The target, a RidA family protein from the Terrabacteria group, had the sequence: MAGGTRRFRDGRGWEKKAGYSRAIRRGSRIHVSGTTAADDSADTYAQAVQALEQALAAVTELGGTKQDVVRTRIMLAPDADWEAAARAHVQLLGSVAPANTMVYVGGLIGDGYLVEVEVEAEVESS

The starting binder, a nanobody (VHH), had the sequence: QLQLVESGGGLVQAGGSLRLSCTASGSVVYMGWFRQGPGKEREFVASIWWREGDTYYADSVKGRFTISRDNAKNTLYLQMNSLKSEDTAVYYCAAFSRNEEGRFSYHWGKGTRVTVSS

Predicted complex (target, then binder):
Amino acid sequence: MAGGTRRFRDGRGWEKKAGYSRAIRRGSRIHVSGTTAADDSADTYAQAVQALEQALAAVTELGGTKQDVVRTRIMLAPDADWEAAARAHVQLLGSVAPANTMVYVGGLIGDGYLVEVEVEAEVESS
Amino acid sequence: QLQLVESGGGLVQAGGSLRLSCTASGSVVYMGWFRQGPGKEREFVASIWWREGDTYYADSVKGRFTISRDNAKNTLYLQMNSLKSEDTAVYYCAAFSRNEEGRFSYHWGKGTRVTVSS
Repeated sequence: MAGGTRRFRDGRGWEKKAGYSRAIRRGSRIHVSGTTAADDSADTYAQAVQALEQALAAVTELGGTKQDVVRTRIMLAPDADWEAAARAHVQLLGSVAPANTMVYVGGLIGDGYLVEVEVEAEVESS
Repeated sequence: QLQLVESGGGLVQAGGSLRLSCTASGSVVYMGWFRQGPGKEREFVASIWWREGDTYYADSVKGRFTISRDNAKNTLYLQMNSLKSEDTAVYYCAAFSRNEEGRFSYHWGKGTRVTVSS
């Protein structure tokens, strides 16, 4: 039943300028672009929760569910607390247990961001 | 703009209970509570996905706090039991919503103060 390409853009100006979508679905596969927290002054745990919840909301906009998530990638600013980000991942996606990558990177674009996440989901036909 | 109106904060003795409320002026995807203690950064407390009903809790409050919603009143609740001095904080309601144009937006309330005395 899945077919064609669907795109979701949440209206931030950079999507148009940089030629990307918040999320894209092709067939059964959903890909969510790198997502940072709404609150760039929060601690790592709160930023990770916010980033993951926003990415999950994009999955639902394209017809997926949290249970469809198969992959998460968590990029951390050098001063971020990786254990706090891991706790957020357990709290939100532990019951789903997707494949995960967590790494420190040289820096995230923007001031104050500690966490950026990517999410992939695969919606199964039933 | 989505408006969030919090209430229910106050002074309570350790071991006591409080119930926080937050009413949203429009539709939401999920809502939650964050808190900021004296000299600390803002931390996650709990969240609830509005349509699905899924709930998430920080480890520090699991078993003591219960997040819930009333769809008819568009109101989020946080029942806080067995309060400890470390629960002292300003509690912020947060909501993630879609506006009329279909765009996502994240909103914060002004906060409500909870003080737990020994």

The site was mostly helical. It centred on target residues Tyr45 to Glu61, with Lys66, Gln91 and Leu92 alongside and further patches at Phe8 to Gly11 and Ala38 to Asp43. Numbering runs sequentially along each chain and follows no antibody convention. All structures and effects described here were computed, and none was measured.

In trial 1, changing binder tryptophan 49 to valine lowered predicted affinity. Trp49 had lain against target Glu53, Leu56 and Ala57, a stretch of helix that the much smaller valine probably could not cover. The variant could not be placed reliably on the target, and the starting design remained the parent sequence.

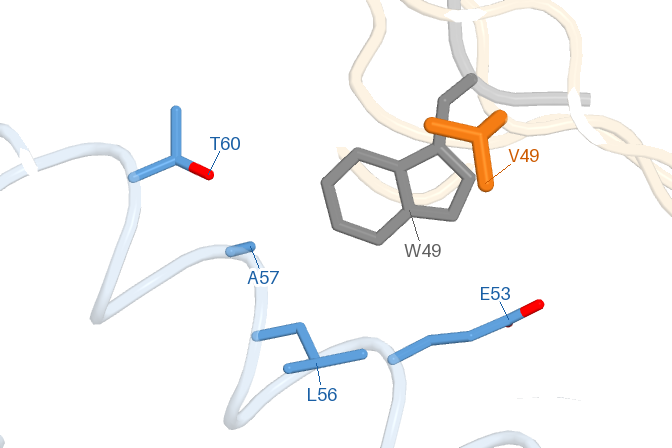
Binder tryptophan 49 to valine, with the old side chain in gray, the new one in orange and target Glu53, Leu56, Ala57 and Thr60 in blue. The close-ups each come from a single predicted structure, whose polar contacts are dashed; only those that persist from model to model count as bonds in the text.

Trial 2, binder arginine 98 to lysine, was favored by the calculation. Both side chains rested against target Glu61 and formed a salt bridge with it, so the contacts did not explain the gain. Lys98 was carried into the parent sequence.

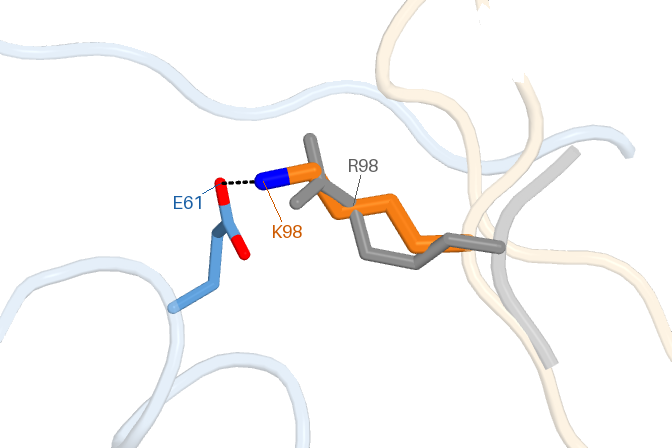
Binder arginine 98 to lysine, beside target Glu61.

Trial 3 changed binder tyrosine 56 to tryptophan and was predicted to impair binding severely. Tyr56 had hydrogen-bonded to target Lys66 while contacting Gln91 and Leu92. Tryptophan is bulkier and has no hydroxyl to accept a hydrogen bond from lysine. Either difference may have mattered, although no dependable model of the complex emerged. Tyr56 was retained.

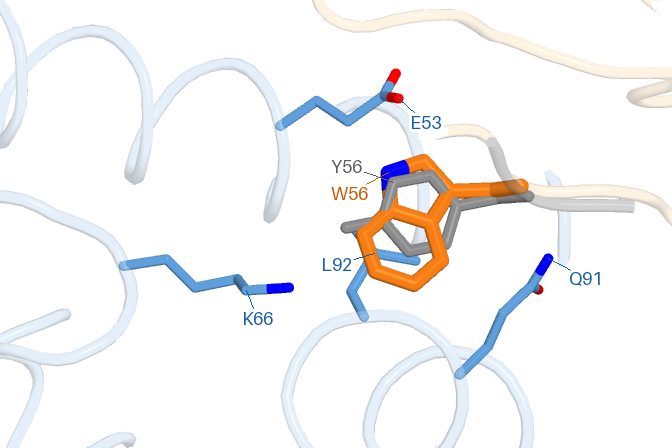
Binder tyrosine 56 to tryptophan, with target Glu53, Lys66, Gln91 and Leu92.

With binder tyrosine 106 changed to threonine in trial 4, predicted affinity was far lower. In the parent sequence, the tyrosine touched target Ala38 in a loop and Gln54 in the central helix. The variant's placement was uncertain, but threonine, despite keeping a hydroxyl, was probably too short to span that gap. The replacement was discarded.

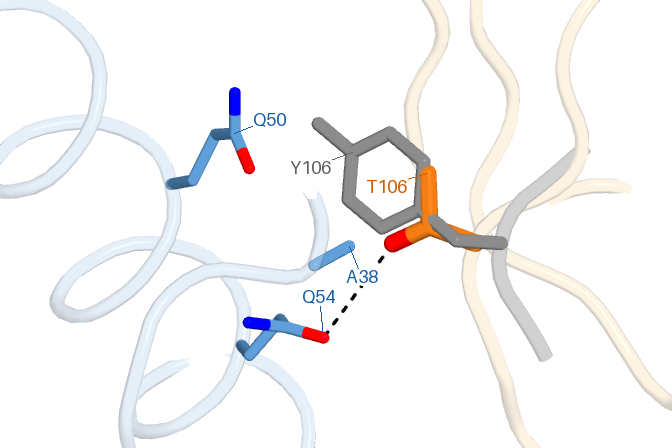
Binder tyrosine 106 to threonine, with target Ala38, Gln50 and Gln54.

Trial 5, binder phenylalanine 96 to tyrosine, was predicted to improve binding. The ring stayed against target Gln54 and Ala57, and elsewhere binder Arg42 gained a contact with target Ala42. The added hydroxyl may have suited the partly polar surroundings, though no hydrogen bond to the target appeared for it. Tyr96 joined Lys98 in the parent sequence.

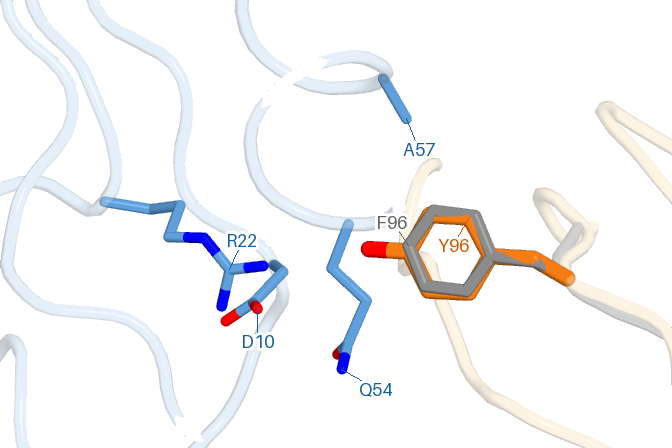
Binder phenylalanine 96 to tyrosine, with target Asp10, Arg22, Gln54 and Ala57.

In trial 6, changing binder tyrosine 30 to phenylalanine gave higher predicted affinity. Removing the hydroxyl cost a hydrogen bond to the backbone of target Gln54, but the ring still met target Glu53, and binder Glu41 gained a contact with target Ala42. Burying a hydroxyl strips it of water, and the hydrogen bond may not have repaid that cost. Phe30 was added to the parent sequence.

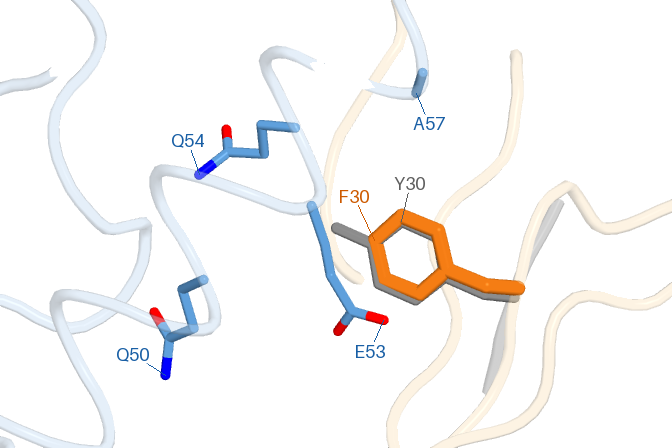
Binder tyrosine 30 to phenylalanine, with target Gln50, Glu53, Gln54 and Ala57.

Trial 7, binder tyrosine 96 to arginine, was strongly disfavored by the calculation. A flexible, charged chain was presumably a poor substitute for the ring that had covered target Gln54 and the methyl group of Ala57. The modelled complex was too uncertain to define new contacts, and Tyr96 stayed.

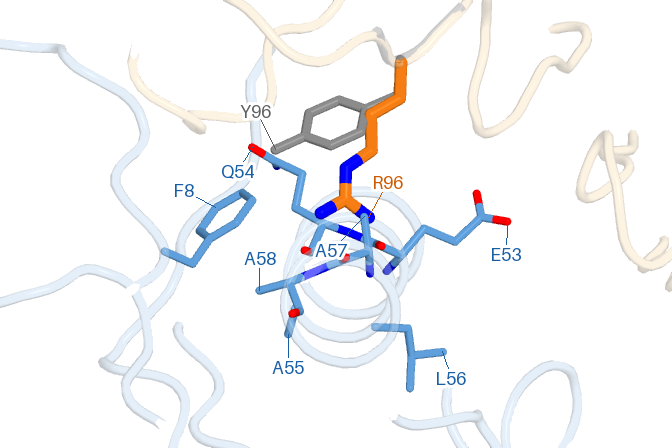
Binder tyrosine 96 to arginine, laid onto the pose of the parent sequence, with target Phe8 and Glu53 through Ala58.

Changing binder arginine 103 to aspartate in trial 8 left predicted affinity essentially unchanged. Aspartate kept the contacts with target Asp10 and Gly11 and added packing and a salt bridge with target Arg9, while binder Glu41 lost its contact with target Ala42. Salt bridges in contact with water often contribute little, which could explain why the new one brought no net benefit. The parent sequence kept Arg103.

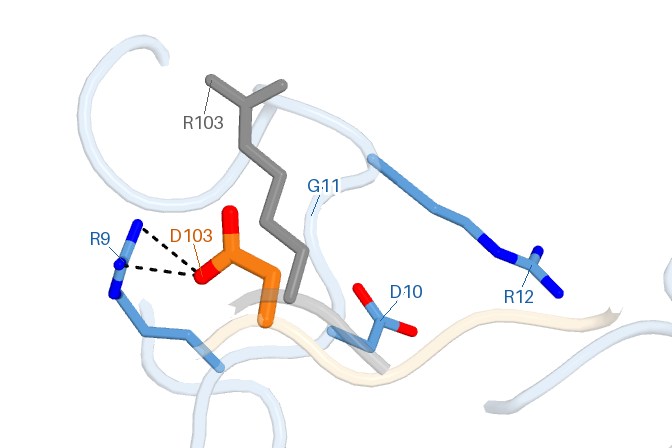
Binder arginine 103 to aspartate, with target Arg9, Asp10, Gly11 and Arg12.

Trial 9 changed binder tyrosine 96 to serine, and predicted affinity fell sharply. No reliable binding arrangement was found. Serine offered a hydroxyl but no ring to lay over target Gln54 and Ala57, which suggested that the ring was the more important part of tyrosine here. The replacement was not kept.

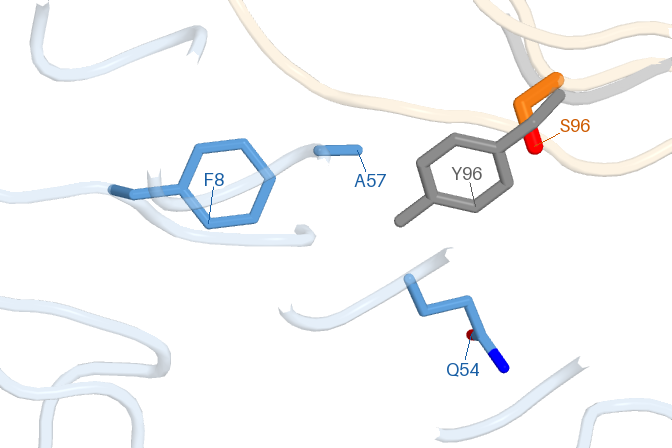
Binder tyrosine 96 to serine, laid onto the pose of the parent sequence, with target Phe8, Gln54 and Ala57.

In trial 10, the replacement of binder serine 47 with phenylalanine was predicted to impair binding greatly. Ser47 had hydrogen-bonded to target Glu53. Phenylalanine cannot make that bond, and its bulk may also have crowded the middle of the interface, although the variant's position on the target was unresolved. Ser47 was retained.

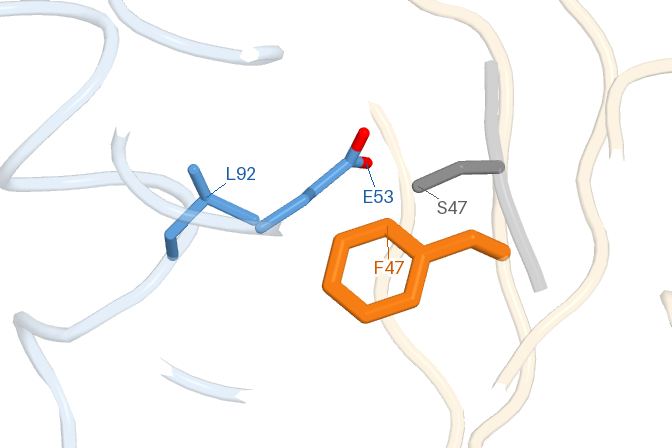
Binder serine 47 to phenylalanine, with target Glu53 and Leu92.

Trial 11, binder phenylalanine 30 to histidine, gave much lower predicted affinity. Histidine still touched target Glu53, binder Tyr106 gained a hydrogen bond to that glutamate, and binder Glu41 lost its contact with target Ala42. These modest shifts did not account for so large an effect. The smaller, more polar ring may have been costlier to bury, and the parent sequence kept Phe30.

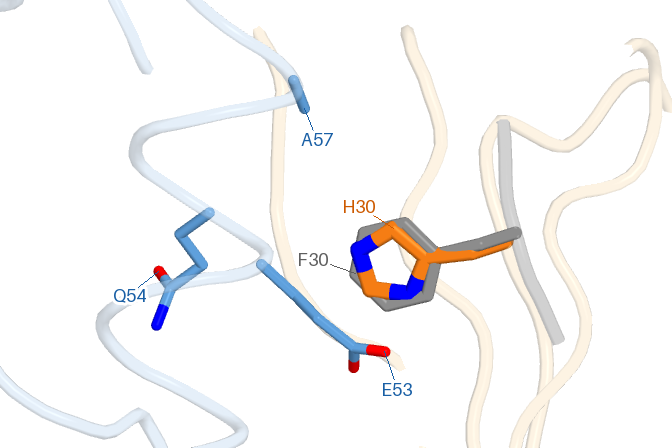
Binder phenylalanine 30 to histidine, with target Glu53, Gln54 and Ala57.

Trial 12 changed binder tryptophan 49 to histidine, which the calculation heavily disfavored. In the parent sequence, Trp49 hydrogen-bonded to target Glu53 and covered Glu53, Leu56 and Ala57. Histidine instead touched and hydrogen-bonded to target Thr60.

The wider interface also shifted. Binder Val29 and Phe30 gained contacts with target Ala57 and Leu56, respectively, and binder Phe104 formed a backbone hydrogen bond with target Asp10. Meanwhile, binder Arg42 lost its contact with target Ala42 and its backbone hydrogen bond with target Asp43, and binder Trp108 parted from target Gln50. The new contacts apparently could not make up for the broad indole ring, and Trp49 was kept.

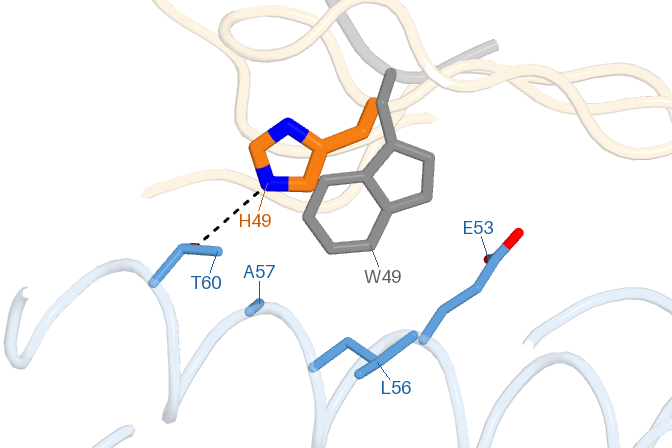
Binder tryptophan 49 to histidine, with target Glu53, Leu56, Ala57 and Thr60.

When binder phenylalanine 30 was changed to leucine in trial 13, predicted affinity was far lower. The phenyl ring had rested on target Glu53, whereas the leucine variant could not be positioned with confidence. Together with the tyrosine and histidine results, this suggested that hydrophobicity alone was insufficient and that a flat, six-membered ring fitted best. The parent sequence was unchanged.

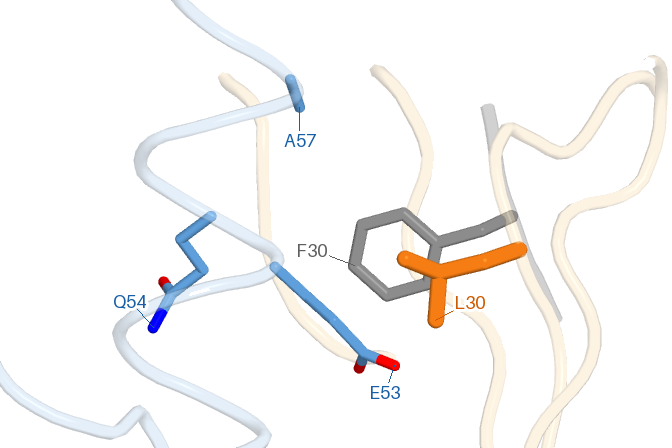
Binder phenylalanine 30 to leucine, with target Glu53, Gln54 and Ala57.

Trial 14, binder tyrosine 96 to valine, was predicted to impair binding markedly. It yielded no trustworthy complex, but a short, branched side chain probably could not cover target Gln54 and Ala57 as tyrosine had. Charged, small polar and aliphatic residues had thus all fared poorly here, pointing to a need for an aromatic ring. Tyr96 was retained.

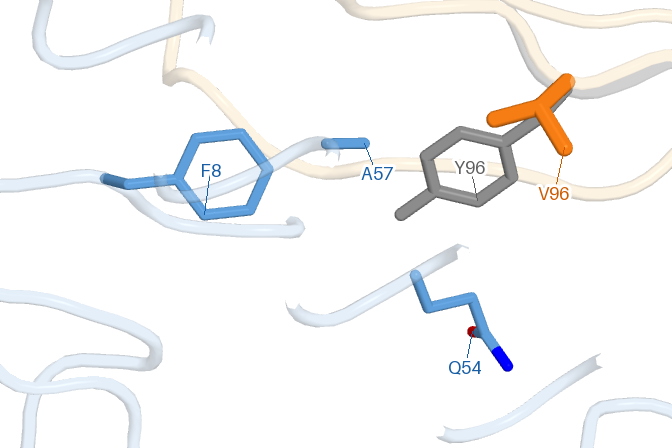
Binder tyrosine 96 to valine, laid onto the pose of the parent sequence, with target Phe8, Gln54 and Ala57.

Trial 15 repeated binder tyrosine 56 to tryptophan, now alongside Phe30, Tyr96 and Lys98, and it was again strongly disfavored by the calculation. This time the complex could be modelled. Tryptophan lay against target Lys66, Gln91 and Leu92 but lacked tyrosine's hydrogen bond to Lys66. Binder Glu41 also lost its contact with target Ala42 and came near the like charge of target Asp43. Packing alone seemed unable to replace the hydroxyl's bond, and Tyr56 stayed.

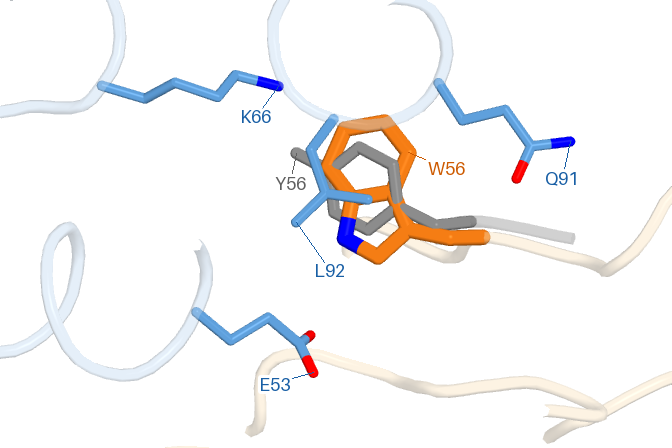
Binder tyrosine 56 to tryptophan in trial 15, with target Glu53, Lys66, Gln91 and Leu92.

The best design overall came from trial 6 and combined arginine 98 to lysine, phenylalanine 96 to tyrosine and tyrosine 30 to phenylalanine. Its predicted affinity was far higher than that of the starting binder, and its interface was modelled with moderate confidence.

Its sequence was: QLQLVESGGGLVQAGGSLRLSCTASGSVVFMGWFRQGPGKEREFVASIWWREGDTYYADSVKGRFTISRDNAKNTLYLQMNSLKSEDTAVYYCAAYSKNEEGRFSYHWGKGTRVTVSS

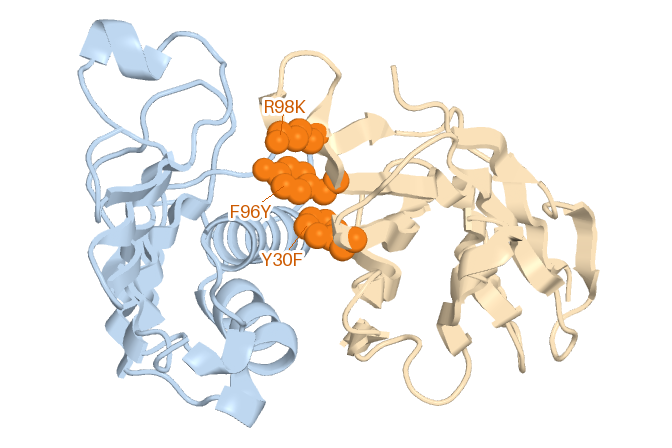
The whole final complex, with the target in pale blue, the binder in pale orange and the side chains that differ from the start as orange spheres.

Taken together, the predictions favored a binder that covered the target's central helix with aromatic rings: phenylalanine at binder position 30 against Glu53, tryptophan at 49 across Glu53, Leu56 and Ala57, tyrosine at 96 over Gln54 and Ala57, and tyrosine at 106 reaching from Gln50 and Gln54 to Ala38. They also favored a small hydrogen-bond donor, serine, at binder position 47 for target Glu53, and tyrosine at 56 for target Lys66. Lysine was preferred to arginine at binder position 98, although its salt bridge did not persist in the final model, and position 103 accepted either charge. Binder Phe34, Phe44 and Trp108 added packing on the helix, and binder Arg42 paired with target Asp39, but these positions were not varied.

The predictions argued against smaller or non-aromatic side chains at binder positions 30, 49, 96 and 106, and against trading the hydroxyl-bearing residues at 47 and 56 for bulkier ones. They supported no general rule for aromatic hydroxyls, since adding one was favored at position 96 and removing one was favored at position 30.